# Designing a minibinder against a Bacteroidota sigma-70 factor

This site on the RNA polymerase sigma-70 factor from Bacteroidota mixes nonpolar helical surfaces with charged side chains and exposed backbone. A binder has to cover the greasy parts without stranding polar groups away from water. All structures and binding outcomes here are computed, and none has been tested experimentally.

Target sequence: MKAYKELCHLFFHPLYRTAFAFIRSKESAEEIVSDVFIKLWQMRARIAEIDNLRVYLYTVTKNLSLKYITRQYKNPVTSLDAIPFEINVAFGTPEELCISADIVKRIQAAINELPPKCRIILQLVKEDGLRYKEVAAILHISELTVRNQLAIAVKKLGQSLPAYLQSSINNLRLAHK

Starting binder sequence: MSEEFRRRFRRAFRRVVRRFLEGEGVTPEDFERLFERYWRVVERLFREGLLRSESDAKIWLWLFDPEELFEEFRELRR

Modelled complex:
């Protein structure tokens, strides 16, 4: 009971962000996360058997979100490429929002212009801290696809920045000391 | 660059390490070695005019490839 409540508190916001990234309804995203926690409760005696609980919870959230979309559009939706909605991914944590107001506005606009696949991958990696391998497992895509989509996202975001700063993003290597 | 900026960047970097290296057993010594490596890059980028404000450094840190952070951590422990 207490451990289950702690898991729900820990995962509510990350899973809500994931569900919302697939659907545009706050109420439906909350229902998706509630359903995820119901599934977790139903298997609570077997939680220790899960190799990566974090990957599991995100995967269930993604699958339930796709089922919601399928019912809304009357067509099966089994891949990220088939999602017919816009994903709105918030720019970073509240601390990252303390960046210059002009820069934040330009970056947010660039995020809004990203293809949906790029946006969700950017969120899962940058906001949620998932490894490329974990994102690949959750979204049922290759690690190479995750890396390529993230590179596309970073390049697009960089294009919204001053040229000097864009160069800094492309020239980071610790061996360049 | 000011000591206040270095401290604020260290706090931001600690959140990055926590976010991406959670569960990897990062010790305080590992953290300081990683921080010093990244801080030297930040200093170089300022000298080269590629970073011109604290906001620039935070954006750069946010856009940094997290798999490179993992690779640097792994190399540090060898």

The 78-residue binder meets the target mainly through helix 3 and its flanking segments. Each candidate is made from, and compared with, the parent, meaning the best design so far.

## Arginine 52 to methionine, phenylalanine 64 to aspartate

In the binder's loops, Arg52 rests on target Tyr164, while Phe64 touches target Leu172 and hydrogen-bonds through its backbone to target Lys126. The candidate is predicted to bind far worse and is dropped. No reliable pose emerges. Placing a carboxylate beside a leucine may be costly, but either substitution could be responsible.

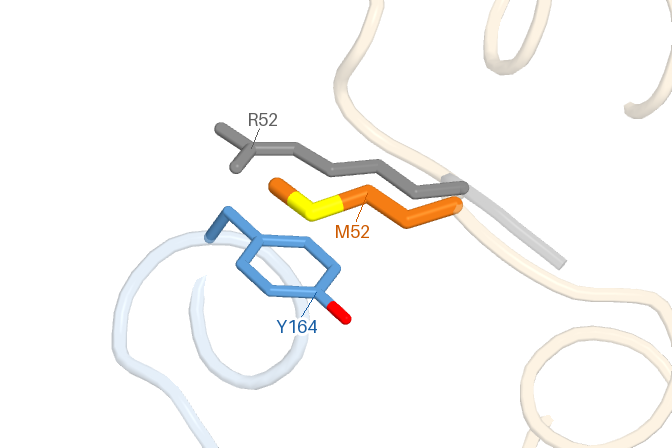
Arginine 52 to methionine, overlaid on the parent's pose near target Tyr164, with the old side chain gray, the new orange and target residues blue. Here and below, any dashes link polar atoms that lie close in one sampled model; the description keeps to bonds found in a majority of the models.

## Leucine 50 to glutamate, leucine 51 to asparagine

Binder loop residue Leu50 lies against target Ser168, and its neighbor Leu51 grazes target Tyr164, Leu165 and Ser168. Predicted binding is far worse, so the parent stays. The binder cannot be placed with confidence, perhaps because this loop needs nonpolar side chains to hold its shape.

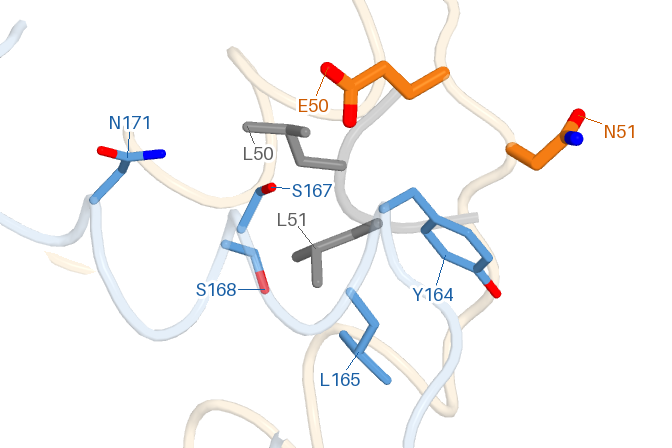
Leucine 50 to glutamate and leucine 51 to asparagine, overlaid on the parent's pose near target Tyr164 and Ser168.

## Tyrosine 38 to tryptophan, leucine 63 to lysine

Tyr38 in binder helix 2 has no stable contact. Leu63 in helix 3 touches target Leu157 and Ile169, and its backbone bonds to target Lys126. This pair is predicted to bind far worse and is discarded. There is no dependable pose to inspect, though burying lysine's charge among hydrocarbons is a plausible cause.

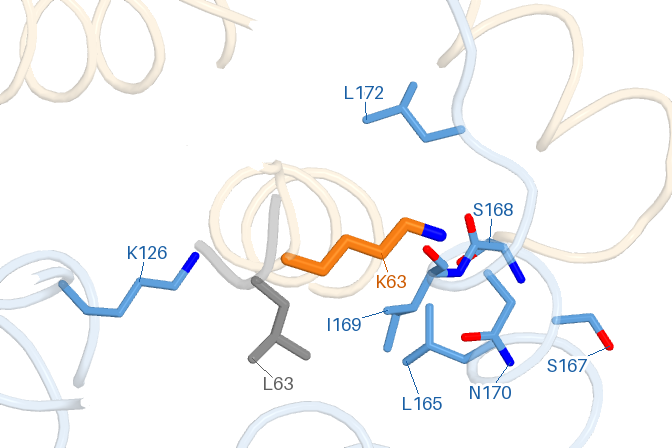
Leucine 63 to lysine, overlaid on the parent's pose near target Lys126 and Ile169.

## Arginine 19 to glutamine, leucine 63 to alanine

Arg19 in binder helix 1 bonds to the target's Lys126 backbone and touches its Gly129, while binder Leu63 covers target Leu157 and Ile169. The candidate is predicted to bind worse, leaving the parent in place. Gln19 still bonds to target backbone, but Ala63 retains only target Ile169, so an underfilled pocket is the likelier problem.

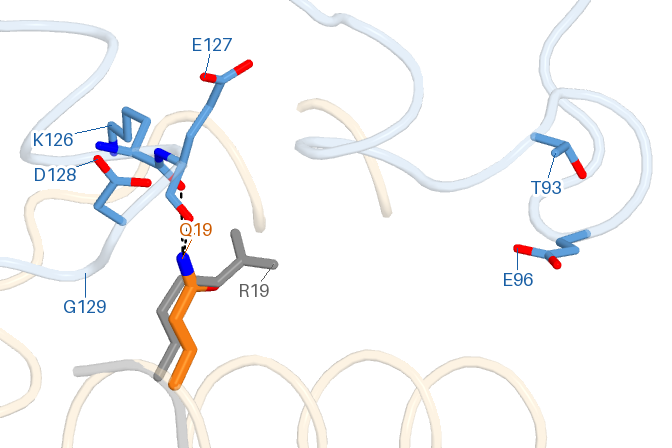
Arginine 19 to glutamine beside target Lys126, Glu127 and Gly129.

## Phenylalanine 20 to tyrosine, glutamate 22 to arginine

Phe20 in binder helix 1 touches target Val125 and Gly129, and Glu22 in the following loop has no regular partner. The result is predicted to bind better and becomes the parent. Tyr20 keeps only target Gly129, while Arg22 meets target Arg54 despite their like charges. These contacts do not explain the gain, although binder Leu63 now also reaches target Leu172.

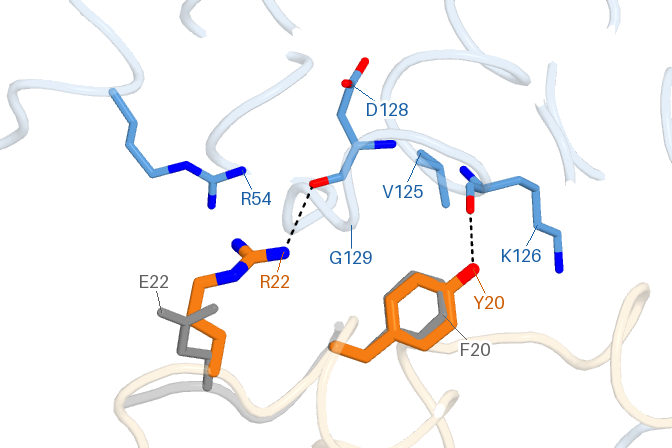
Phenylalanine 20 to tyrosine and glutamate 22 to arginine, with target Arg54, Val125 and Gly129.

## Leucine 63 to phenylalanine, phenylalanine 64 to valine

Binder Leu63 contacts target Leu157, Ile169 and Leu172, sharing the last with binder Phe64. Predicted binding is better, and both substitutions carry forward. Phe63 spreads across target Val154, Leu157, Gly158, Leu161 and Ile169. Both positions release target Leu172, and only Val64 keeps its backbone bond to target Lys126. The ring probably fills the nonpolar pocket more fully, though its effect is not isolated.

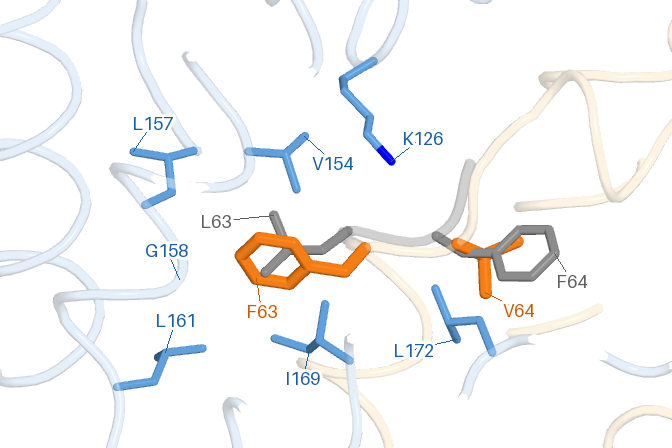
Leucine 63 to phenylalanine and phenylalanine 64 to valine, with target Lys126, Leu157, Leu161 and Ile169.

## Arginine 19 to tyrosine, aspartate 65 to asparagine

Binder Arg19 bonds to the target's Lys126 backbone, and binder loop residue Asp65 to target Tyr132. This candidate is predicted to bind worse and is set aside. Asn65 preserves its bond, whereas Tyr19 shifts to the target's Ala90 and Glu127 backbone. Binder Trp62 also loses its packing against target Lys126, suggesting that the rigid ring disturbs nearby contacts.

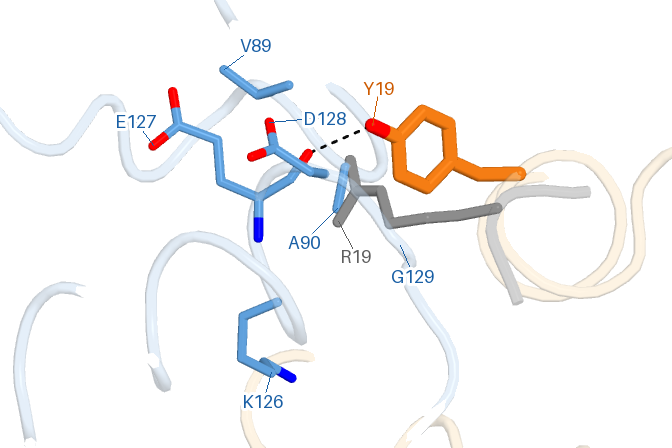
Arginine 19 to tyrosine near target Ala90, Lys126 and Glu127.

## Arginine 52 to glutamate, lysine 58 to isoleucine

Binder Arg52 leans on target Tyr164, and Lys58 in binder helix 3 skims target Leu97, Cys98 and Ile99. The prediction is for worse binding, so neither substitution is kept. Glu52 still touches target Tyr164, and Ile58 settles against target Ile99. The contacts offer no clear explanation, though the charge reversal could matter.

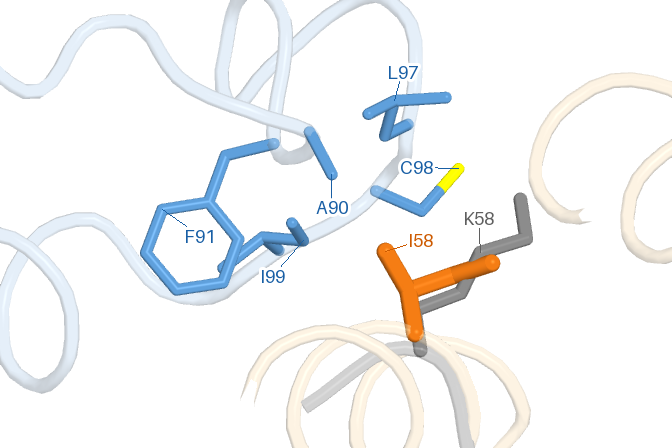
Lysine 58 to isoleucine near target Leu97, Cys98 and Ile99.

## Isoleucine 59 to valine, phenylalanine 70 to arginine

Ile59 in binder helix 3 sits among target Ile99, Ile103, Leu161 and Leu165, while Phe70 in binder helix 4 lies against target Arg131. Predicted to bind better, this candidate becomes the parent. Val59 gives up only target Ile103. Arg70 bonds to the target's Gly129 backbone while staying near its positive Arg131, whose salt bridge switches from binder Glu67 to binder Glu24. The new polar contacts may outweigh the repulsion and the loss of binder Asp65's bond to target Tyr132.

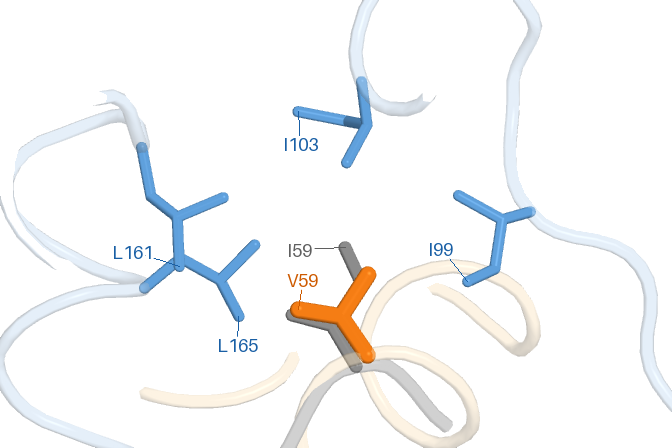
Isoleucine 59 to valine among target Ile99, Ile103, Leu161 and Leu165.

## Phenylalanine 5 to leucine, glutamate 68 to asparagine

Phe5 in binder helix 1 makes no lasting contact, and Glu68 in helix 4 only brushes target Leu172 and Arg173. The pair is predicted to bind far worse and is rejected. No trustworthy pose results, and such marginal contacts cannot account for so large a loss.

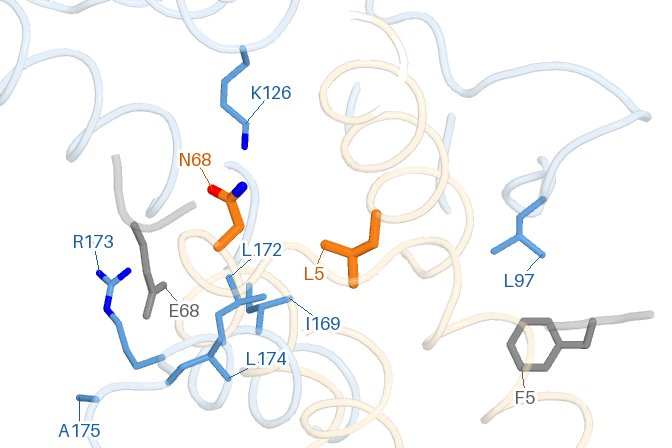
Glutamate 68 to asparagine and phenylalanine 5 to leucine, overlaid on the parent's pose near target Leu97, Leu172 and Arg173.

## Lysine 58 to phenylalanine, glutamate 68 to asparagine

Binder Lys58 now rests on target Ile99, while binder Glu68 grazes target Leu172 and Arg173. Predicted binding is about the same, and the parent is retained. Phe58 adds target Cys98, and Asn68 has no consistent partner. Asn68 seems tolerable here, which casts suspicion on Leu5, or the combination, in the previous candidate.

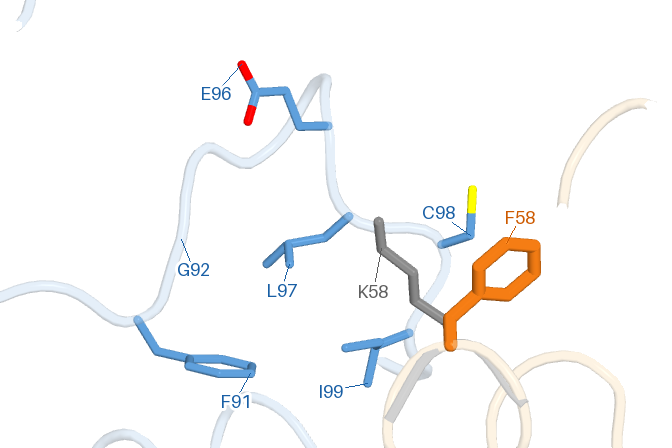
Lysine 58 to phenylalanine beside target Cys98 and Ile99.

## Arginine 70 to lysine, glutamate 75 to arginine

In binder helix 4, Arg70 engages target Gly129 and Arg131, while Glu75 has no steady contact. The candidate is predicted to bind about as well and is not adopted. Lys70 loses the hydrogen bond and packing but remains near target Arg131. Binder Arg75 bonds to target His176, possibly compensating.

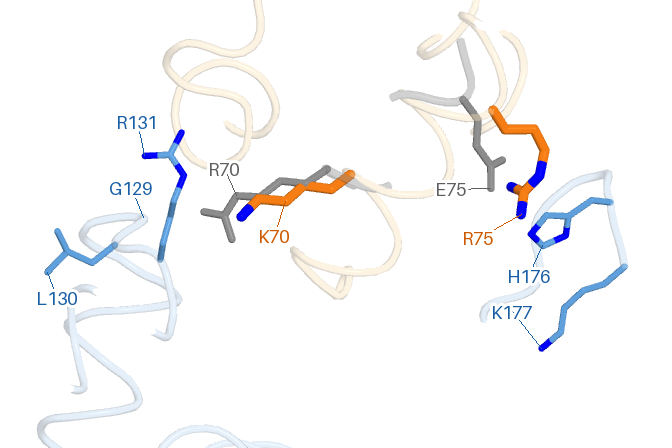
Arginine 70 to lysine and glutamate 75 to arginine, with target Gly129, Arg131 and His176.

## Leucine 51 to tryptophan, arginine 52 to tyrosine

These binder loop residues touch target Ser168 and Tyr164, respectively. With both replaced, predicted binding is far worse, and the parent stands. Tyr52 keeps its partner, but Trp51 and binder Leu50 both lose target Ser168. The bulky rings may distort the loop.

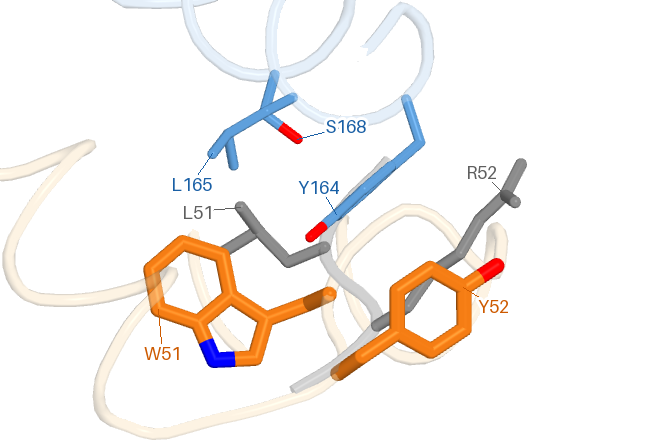
Leucine 51 to tryptophan and arginine 52 to tyrosine, with target Tyr164, Leu165 and Ser168.

## Phenylalanine 5 to isoleucine, alanine 12 to glycine

Neither residue, both in binder helix 1, consistently touches the target. Predicted binding is essentially unchanged, so the parent remains. The replacements make no stable contacts either. Position 5 apparently does not require a ring, leaving the earlier loss with Leu5 and Asn68 unexplained.

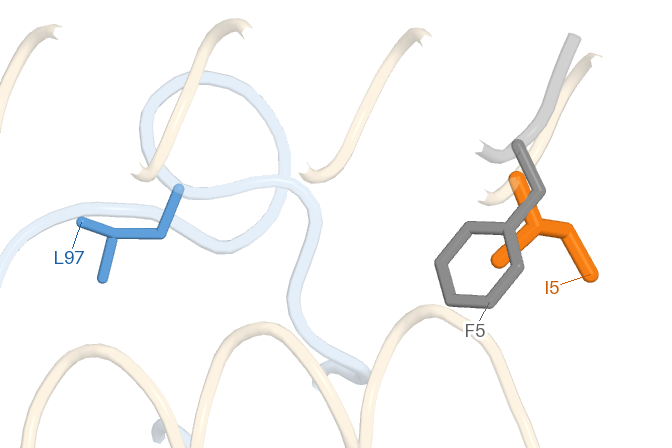
Phenylalanine 5 to isoleucine, with target Leu97.

## Tryptophan 62 to phenylalanine, phenylalanine 63 to leucine

In binder helix 3, Trp62 contacts target Phe91, Lys126 and Leu157 and bonds to target Glu127, while Phe63 fills the nonpolar pocket. This candidate is predicted to bind far worse and is dropped. Phe62 holds target Lys126 but trades the other partners for target Val89 and Ala90. Leu63 reaches only target Leu157 and Ile169. Reduced burial and the missing indole hydrogen bond probably both contribute.

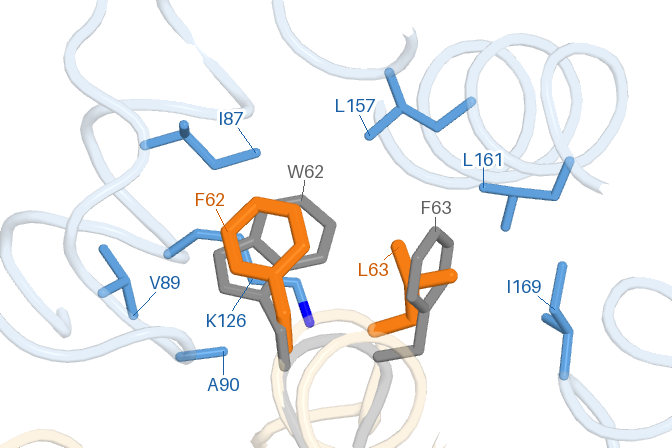
Tryptophan 62 to phenylalanine and phenylalanine 63 to leucine, with target Val89, Lys126, Leu157 and Ile169.

## Tyrosine 20 to proline, leucine 50 to isoleucine

Binder Tyr20 now bonds to the target's Lys126 backbone and touches its Gly129, while binder Leu50 meets target Ser168. The pair is predicted to bind worse and is not kept. Ile50 preserves its contact, but Pro20 and binder Arg19 both lose their bonds to target Lys126. Proline, lacking a backbone NH, may deform helix 1.

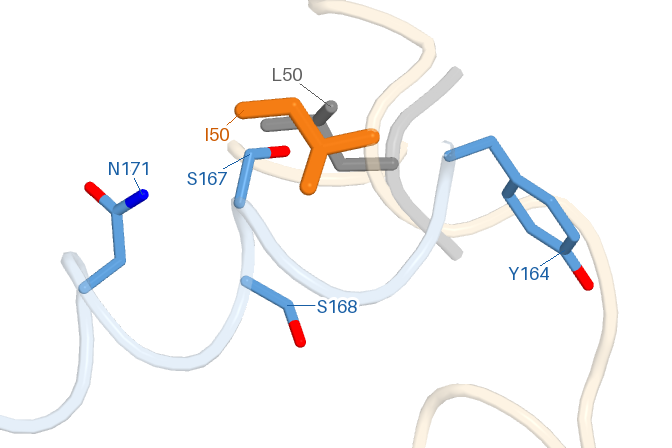
Leucine 50 to isoleucine near target Tyr164 and Ser168.

## Arginine 19 to histidine, glutamate 75 to glutamine

Binder Arg19 bonds to the backbone of target Lys126 and Glu127, while binder Glu75 lacks a regular partner. Worse binding is predicted, and the parent stays. His19 bonds to the backbone of target Lys126 and Gly129, and Gln75 just reaches target His176. Histidine may be a poor match for arginine's reach and charge.

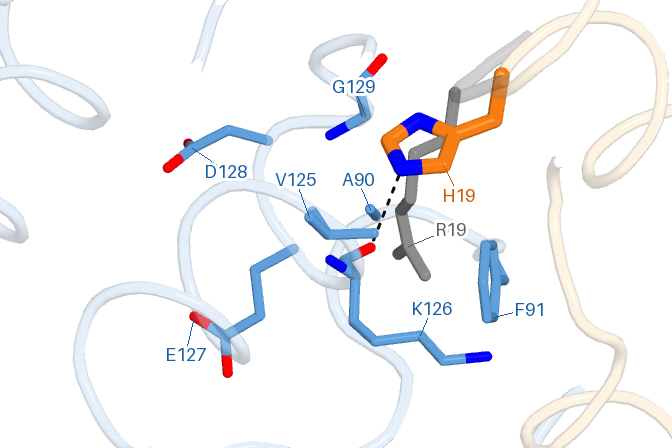
Arginine 19 to histidine beside target Lys126, Glu127 and Gly129.

## What the predictions favor

The best design carries Tyr20, Arg22, Val59, Phe63, Val64 and Arg70. It is predicted to bind far better than the start, with a confidently modeled interface.

Final sequence: MSEEFRRRFRRAFRRVVRRYLRGEGVTPEDFERLFERYWRVVERLFREGLLRSESDAKVWLWFVDPEELREEFRELRR

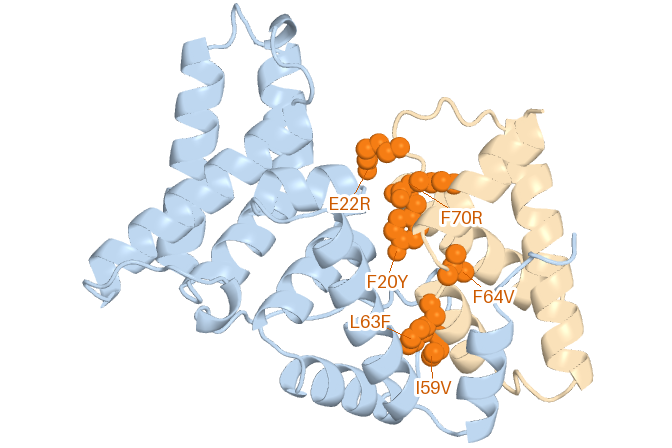
The final complex, with the target pale blue, the binder pale orange and substituted side chains as orange spheres.

The predictions favor a nonpolar center on binder helix 3: a branched aliphatic residue at 59, tryptophan at 62 against target Phe91 and Glu127, and phenylalanine at 63 among target Val154, Leu157, Leu161 and Ile169. Binder Asp56 and Trp60 hydrogen-bond to target Tyr164 and Ser168, but are never varied.

At the polar edge, the models prefer hydrogen-bond donors, with binder Arg19, Tyr20 and Arg70 addressing the target backbone from Lys126 to Gly129. On the other flank, they favor keeping binder Leu50, Leu51 and Arg52 against target Ser168 and Tyr164.

The binder changes to avoid, judging by predicted binding, are smaller or charged residues at 63, a smaller ring at 62, aspartate at 64, proline at 20, replacement of Arg19, and polar or bulky replacements for the loop leucines. Because every candidate pairs two substitutions, each single-position preference remains an inference.